# A minibinder for a bacterial Knr4/Smi1-like protein

The target was a bacterial protein containing a Knr4/Smi1-like domain. Its binding site combined strands and helical segments with loops rich in acidic and aromatic residues.

Target sequence: MAIYDPKDYEKVINRIQEKVNALHINMGACLSEEAIAAFEACHKVQLPQAYRLFLQKVGNGCEHVFNELESCPCQELAKPFMLDTFWLWEDDDREEELIEADMENKVYRGNIELADKGCGMSYHLIITGKCRGEVWNFADVGVQPCCERQDFLGWFELWLDEGDEADYFKDYVYDEADFE

Starting binder, 72 residues: DDDDDDEKQERLFELLLKMVRKRDEYNEEGGRRRRVRNFSPAYIRSMTPQVLKFYLNLFIQDERRRRERERR

Here is the predicted structure of the unmutated complex.
Amino acid sequence: MAIYDPKDYEKVINRIQEKVNALHINMGACLSEEAIAAFEACHKVQLPQAYRLFLQKVGNGCEHVFNELESCPCQELAKPFMLDTFWLWEDDDREEELIEADMENKVYRGNIELADKGCGMSYHLIITGKCRGEVWNFADVGVQPCCERQDFLGWFELWLDEGDEADYFKDYVYDEADFE
Amino acid sequence: DDDDDDEKQERLFELLLKMVRKRDEYNEEGGRRRRVRNFSPAYIRSMTPQVLKFYLNLFIQDERRRRERERR
């Protein structure tokens, strides 16, 4: 289960806390309501509830896994991320100026960077827009939601279960025509 | 088992390399803008399985969208 119903958040957070404890994961200190509210007021946003509760009850960041809230690279958080499906702009055949304008006006806003995975790949949490609360894969050539779409809790729990090799695309099926 | 994982990663490498070469040929034939990122075999070999799957999934989805447009 990758995106949770809010009524289940407490149960999922408790389960995650048990896994964190069992694995001896060193979480950053939990944030107070006041610290989170200050961040939200500064950026004029409300953080997705699943992530907000996680920061208060489990921890603020995890070394080598995801950034502390205040350390996340972020881009115009109050303006919406406009996409709801993948876009490979590297192969978009429109004029470069139009593509660059769409990147600025549709993609590079309304999200925070949770983790940099190298090779041009990172995970971002959507803060504002249609996909608010989802974790997306950002690359220098395009963007896509994680397979089966995930909120922060689902995203982090998959890492707890699978480690650094967590497979956010494990249900993807290839066929021969894709390569002909 | 570790041998199975190595075979899967090698398969992912081969698939991504094949897709990149296919896309390079398509772009050269169409006179399209050159790619911003250079996907050399050495660069692709430096990728983890997770990163290999990210690129592969993105390119295959775009390839399927392109084929659908051409079929119409």

All structures and binding outcomes here were computed, with no experimental measurements behind them. Each candidate carried two binder mutations and was compared with the parent sequence, the best design up to that point.

## The acidic loop and its neighbors

With R37K/D62H, the binder likely ranked above the parent sequence, here the starting design. In the binder's loop, K37 kept the arginine's salt bridge to target D140, adding contact with target V141 and a backbone hydrogen bond to target E90. On helix 3, D62 had sat near the like charge of target D91, whereas H62 hydrogen-bonded to it. Relieving that repulsion plausibly helped, although neither mutation was tested alone. This candidate became the parent sequence.

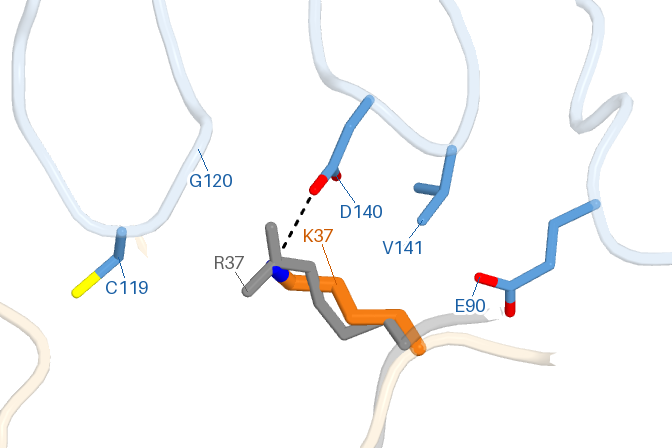
R37K near target E90, D140 and V141, with the old side chain gray, the new one orange and target residues blue. These views use one predicted model apiece and draw its polar contacts as dashes; the discussion ignores those that don't recur across predictions.

The predicted grip of the R34K/R65I variant loosened greatly. Loop residue R34 had hydrogen-bonded to the backbone of target D92 and R94; lysine reached only D92. On helix 3, I65 still touched target F86 but lost the hydrogen bonds to that residue's backbone and to target T85. Both sites may depend on arginine's ability to donate several hydrogen bonds at once.

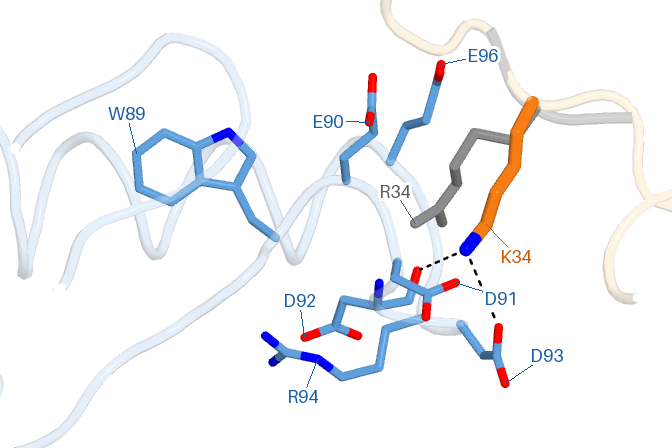
R34K beside target D92 and R94.

Introduced into helix 3, Y55H/Q61F was a large predicted setback for binding. Y55 had lain against target A139 and V141 while hydrogen-bonding to the backbone of target C119, but the shorter histidine only grazed them. F61 retained the glutamine's contacts with target F86 and Y172, making lost reach at position 55 the more visible explanation.

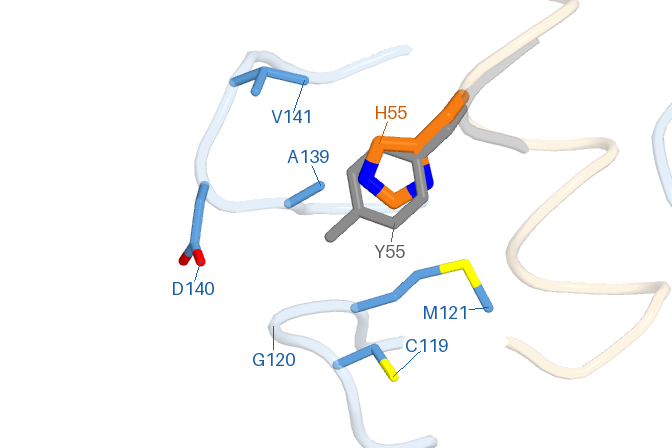
Y55H among target C119, A139 and V141.

With R23Y/R67L, the binder likely fell far below the parent sequence. On helix 1, Y23 rested on target D91 but gave up the salt bridge to target E90. On helix 3, L67 lost the hydrogen bond to the backbone of target A177 and found no stable partner. Removing two positive charges probably suited this acidic surface poorly.

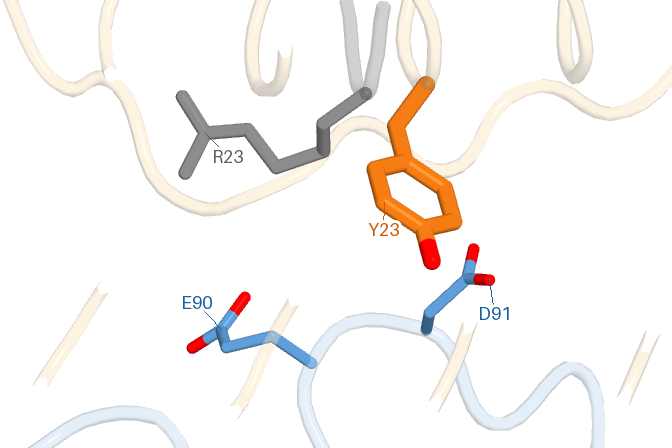
R23Y beside target E90 and D91.

## Helix 3 and the hydrophobic surface

The modelled grip of the P49H/H62L variant weakened sharply. H49, early in helix 3, touched target E165 as proline had. L62 still contacted target L88 and D91, but could not make the histidine's hydrogen bonds to D91. A nonpolar group against a carboxylate may have been costly, as may the loss of proline's rigidity.

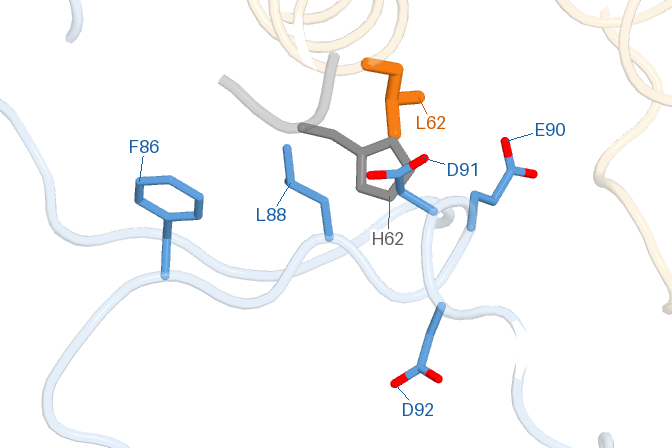
H62L near target L88, E90 and D91.

V51M/N57Y, both in helix 3, was predicted to be neutral for binding. Position 51 shifted from target M121 to C119, while binder Y43 and M47 lost their hold on C119. Y57 kept the contacts with target F169, Y172 and Y174, exchanging a hydrogen bond to Y174 for one to the Y172 backbone. Gains and losses may have cancelled, and the parent sequence was retained.

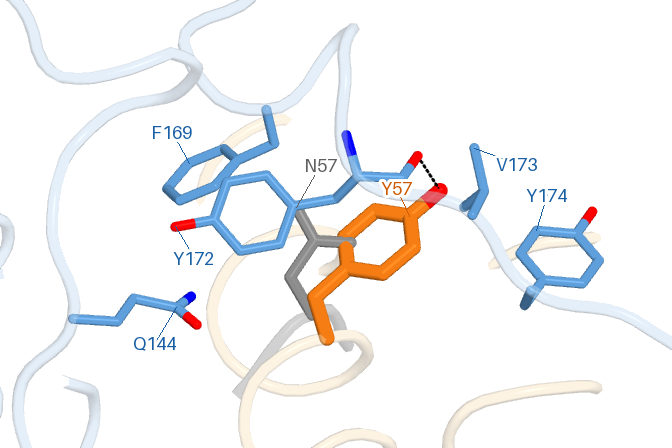
N57Y among target F169, Y172, V173 and Y174.

With P49D/L58V, the binder likely ranked far beneath the parent sequence. D49 placed a negative charge near target E165. L58 had nestled among target F86, L88, G142 and Q144, whereas the shorter valine reached only L88 and V141. Binder F54 also lost its backbone hydrogen bond to target Q144. Repulsion and poorer packing could both have contributed.

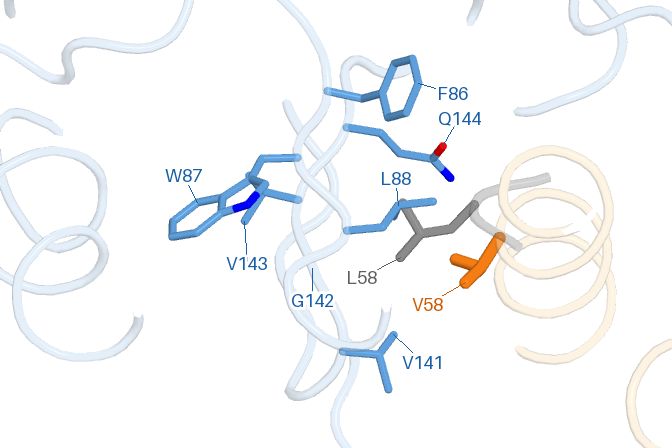
L58V among target F86, L88, V141, G142 and Q144.

The computed grip of the L58A/R65M variant loosened drastically. No reliable bound arrangement emerged, so its contacts could not be read. Alanine would presumably leave the leucine's space underfilled, and methionine could not replace the arginine's hydrogen bonds to target T85 and F86.

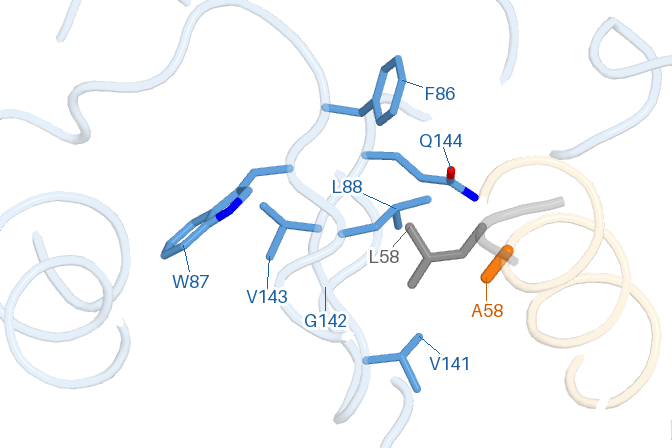
L58A at the site formed by target F86, L88, G142 and Q144.

## The rim of the interface

Introduced together, R34N/R64L was a predicted setback for binding. N34 lost both hydrogen bonds to the backbone of target D92 and R94, merely brushing target E90. On helix 3, L64 touched target F179 but surrendered a salt bridge to target D178 and a hydrogen bond to the backbone of target V173. The new hydrophobic contact apparently did not repay these polar losses.

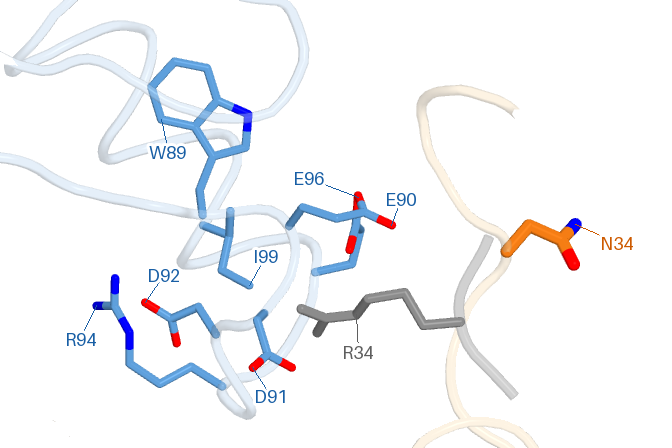
R34N near target E90, D92 and R94.

With Y43W/M47K, the binder likely ranked far below the parent sequence. On helix 2, Y43 had touched target C119 and hydrogen-bonded to its backbone; tryptophan, bulkier and lacking the hydroxyl, made no lasting contact. K47, in the following loop, still touched C119 but brought a charge to methionine's nonpolar position. Either change could have been responsible.

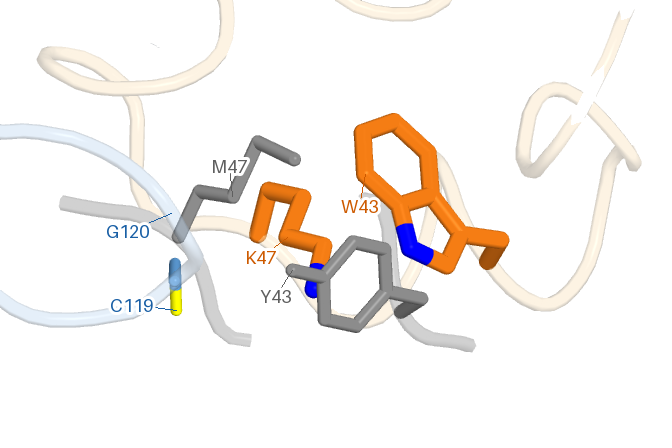
Y43W/M47K beside target C119 and G120.

The predicted grip of the K22L/R67K variant neither tightened nor loosened. On helix 1, position 22 traded a hydrogen bond to the backbone of target E180 for packing on target F179. K67 preserved the bond to the backbone of target A177, which leucine had lost, suggesting that either basic residue could serve. The parent sequence stayed unchanged.

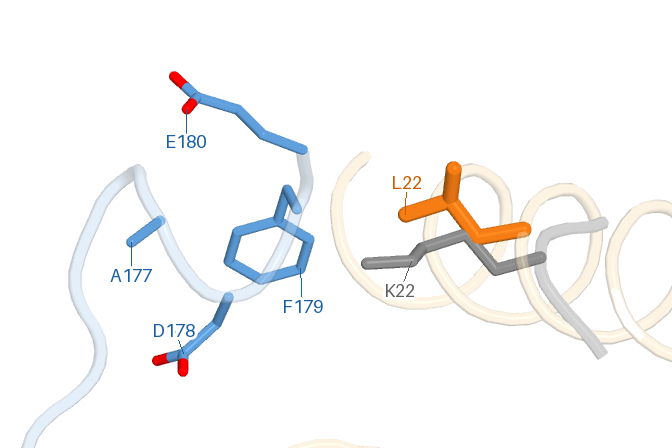
K22L near target F179 and E180.

V36K/N57V was a predicted improvement for binding. Loop residue V36 had simply leaned on target E90; lysine also hydrogen-bonded to its backbone and formed a salt bridge with target D91. Nearby, binder R34 gained hydrogen bonds to the backbone of target W89 and E90. V57 lost contact with target Y174 but stayed against F169 and Y172, a reasonable setting for a nonpolar side chain. The richer loop network may explain the gain, though the mutations were not separated. This candidate became the parent sequence.

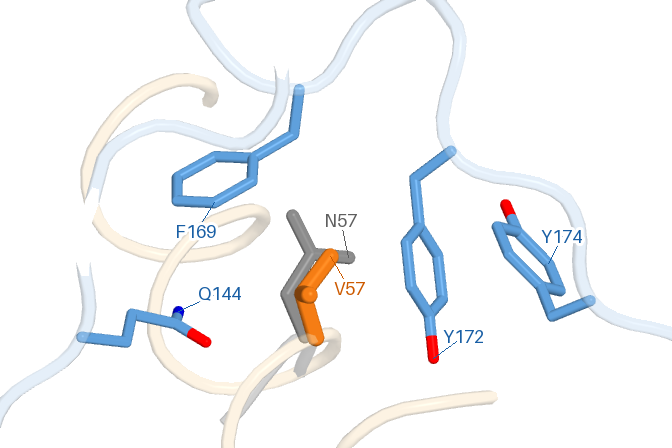
N57V among target F169, Y172 and Y174.

## The start of helix 3 and its surroundings

With K8R/K53Q, the binder likely ranked alongside the parent sequence, which was kept. Q53 lost the lysine's salt bridge to target D167 and hydrogen bond to the backbone of target F169, but bonded to target Y174. On helix 1, where K8 had lacked a stable partner, R8 paired with D167 and bonded to the backbone of target E165, perhaps compensating.

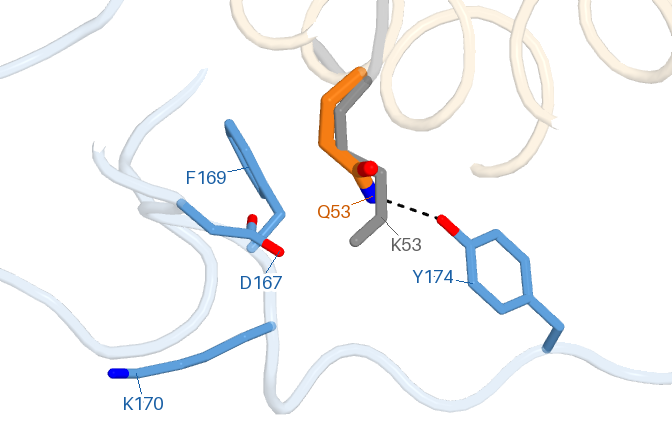
K53Q near target D167, F169 and Y174.

The modelled grip of the P49S/K53Q variant slackened severely. No dependable complex was obtained, leaving no contacts to explain the result. Because K53Q had just been tolerated, suspicion fell on replacing the proline that rested on target E165, which may have steadied the start of helix 3. However, this candidate also lacked the potentially compensating R8.

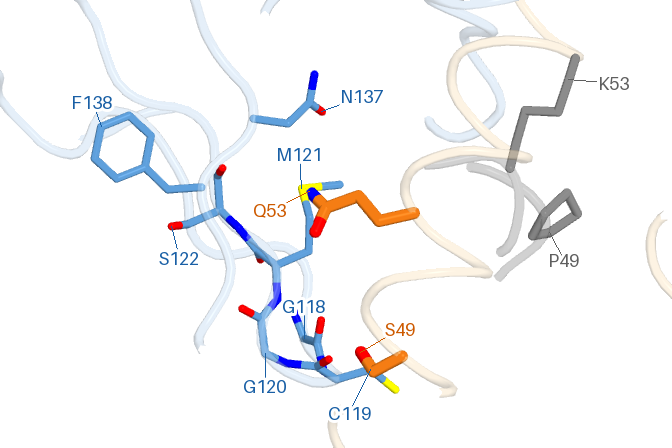
P49S/K53Q laid onto the parent sequence's pose, with target C119, M121 and N137 drawn.

Introduced into helix 3, V51Q/R66Y was a computed setback for binding. Q51 kept contact with target M121, touched target C119 and replaced packing on target K117 with a hydrogen bond to its backbone. Y66 lost the arginine's salt bridge and hydrogen bond with target D91 and gained nothing. Weaker pairing with the acidic loop was a plausible cause, though glutamine may also have suited the greasy surroundings less well.

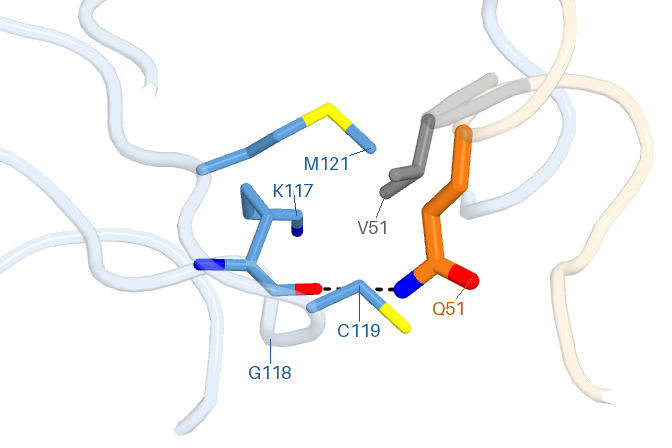
V51Q among target K117, C119 and M121.

With R35P/K53Q, the binder likely stood level with the parent sequence, which was again retained. Loop residue R35 had no consistent partner, and proline only skimmed target E90. Q53 again gave up target D167 and bonded to target Y174, while binder K8 took over the salt bridge. D167 thus seemed able to accept a partner from either helix.

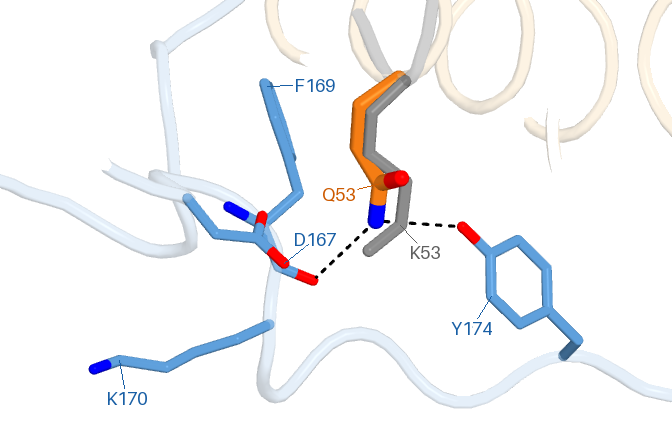
K53Q beside target D167, F169 and Y174.

## What the target wants from a binder

The best design carried V36K/R37K/N57V/D62H. It was predicted to bind far better than the starting design, with a confidently modelled interface.

Final binder: DDDDDDEKQERLFELLLKMVRKRDEYNEEGGRRRRKKNFSPAYIRSMTPQVLKFYLVLFIQHERRRRERERR

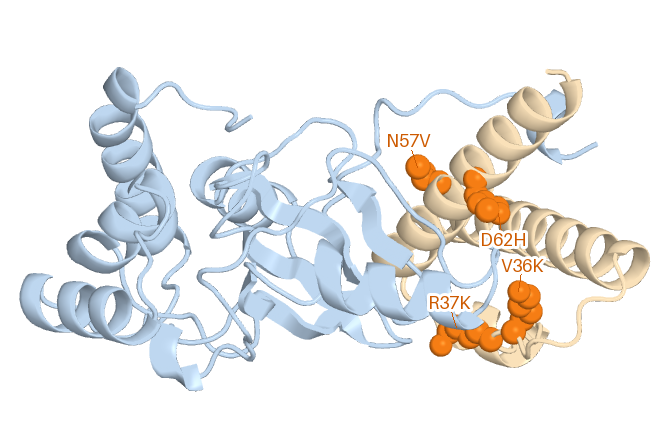
The final complex, with the target pale blue, the binder pale orange and side chains that differ from the start as orange spheres.

The predictions favored a hydrophobic center on binder helix 3: F54 against target M121 and F169, L58 between target F86 and L88, and L56 and I60 against target Y174 and F179. Binder Y43 and Y55 supplied rings with hydroxyls that reached the backbone of target C119, and proline was preferred at binder position 49.

Around this center, the models favored positive charges and hydrogen-bond donors. Binder R23, R34, K36, H62 and R66 engaged the target loop around E90 and D91, while binder K37, R64 and R65 held target D140, D178 and T85, respectively. Binder positions 8, 22, 35, 53 and 57 appeared more forgiving, and position 67 accepted lysine.

Since mutations came in pairs, individual assignments remained inferences. On that basis, the predictions argued against shrinking binder L58, replacing its P49 or the two tyrosines, placing acids beside target D91 or E165, and exchanging well-connected arginines for shorter or nonpolar side chains.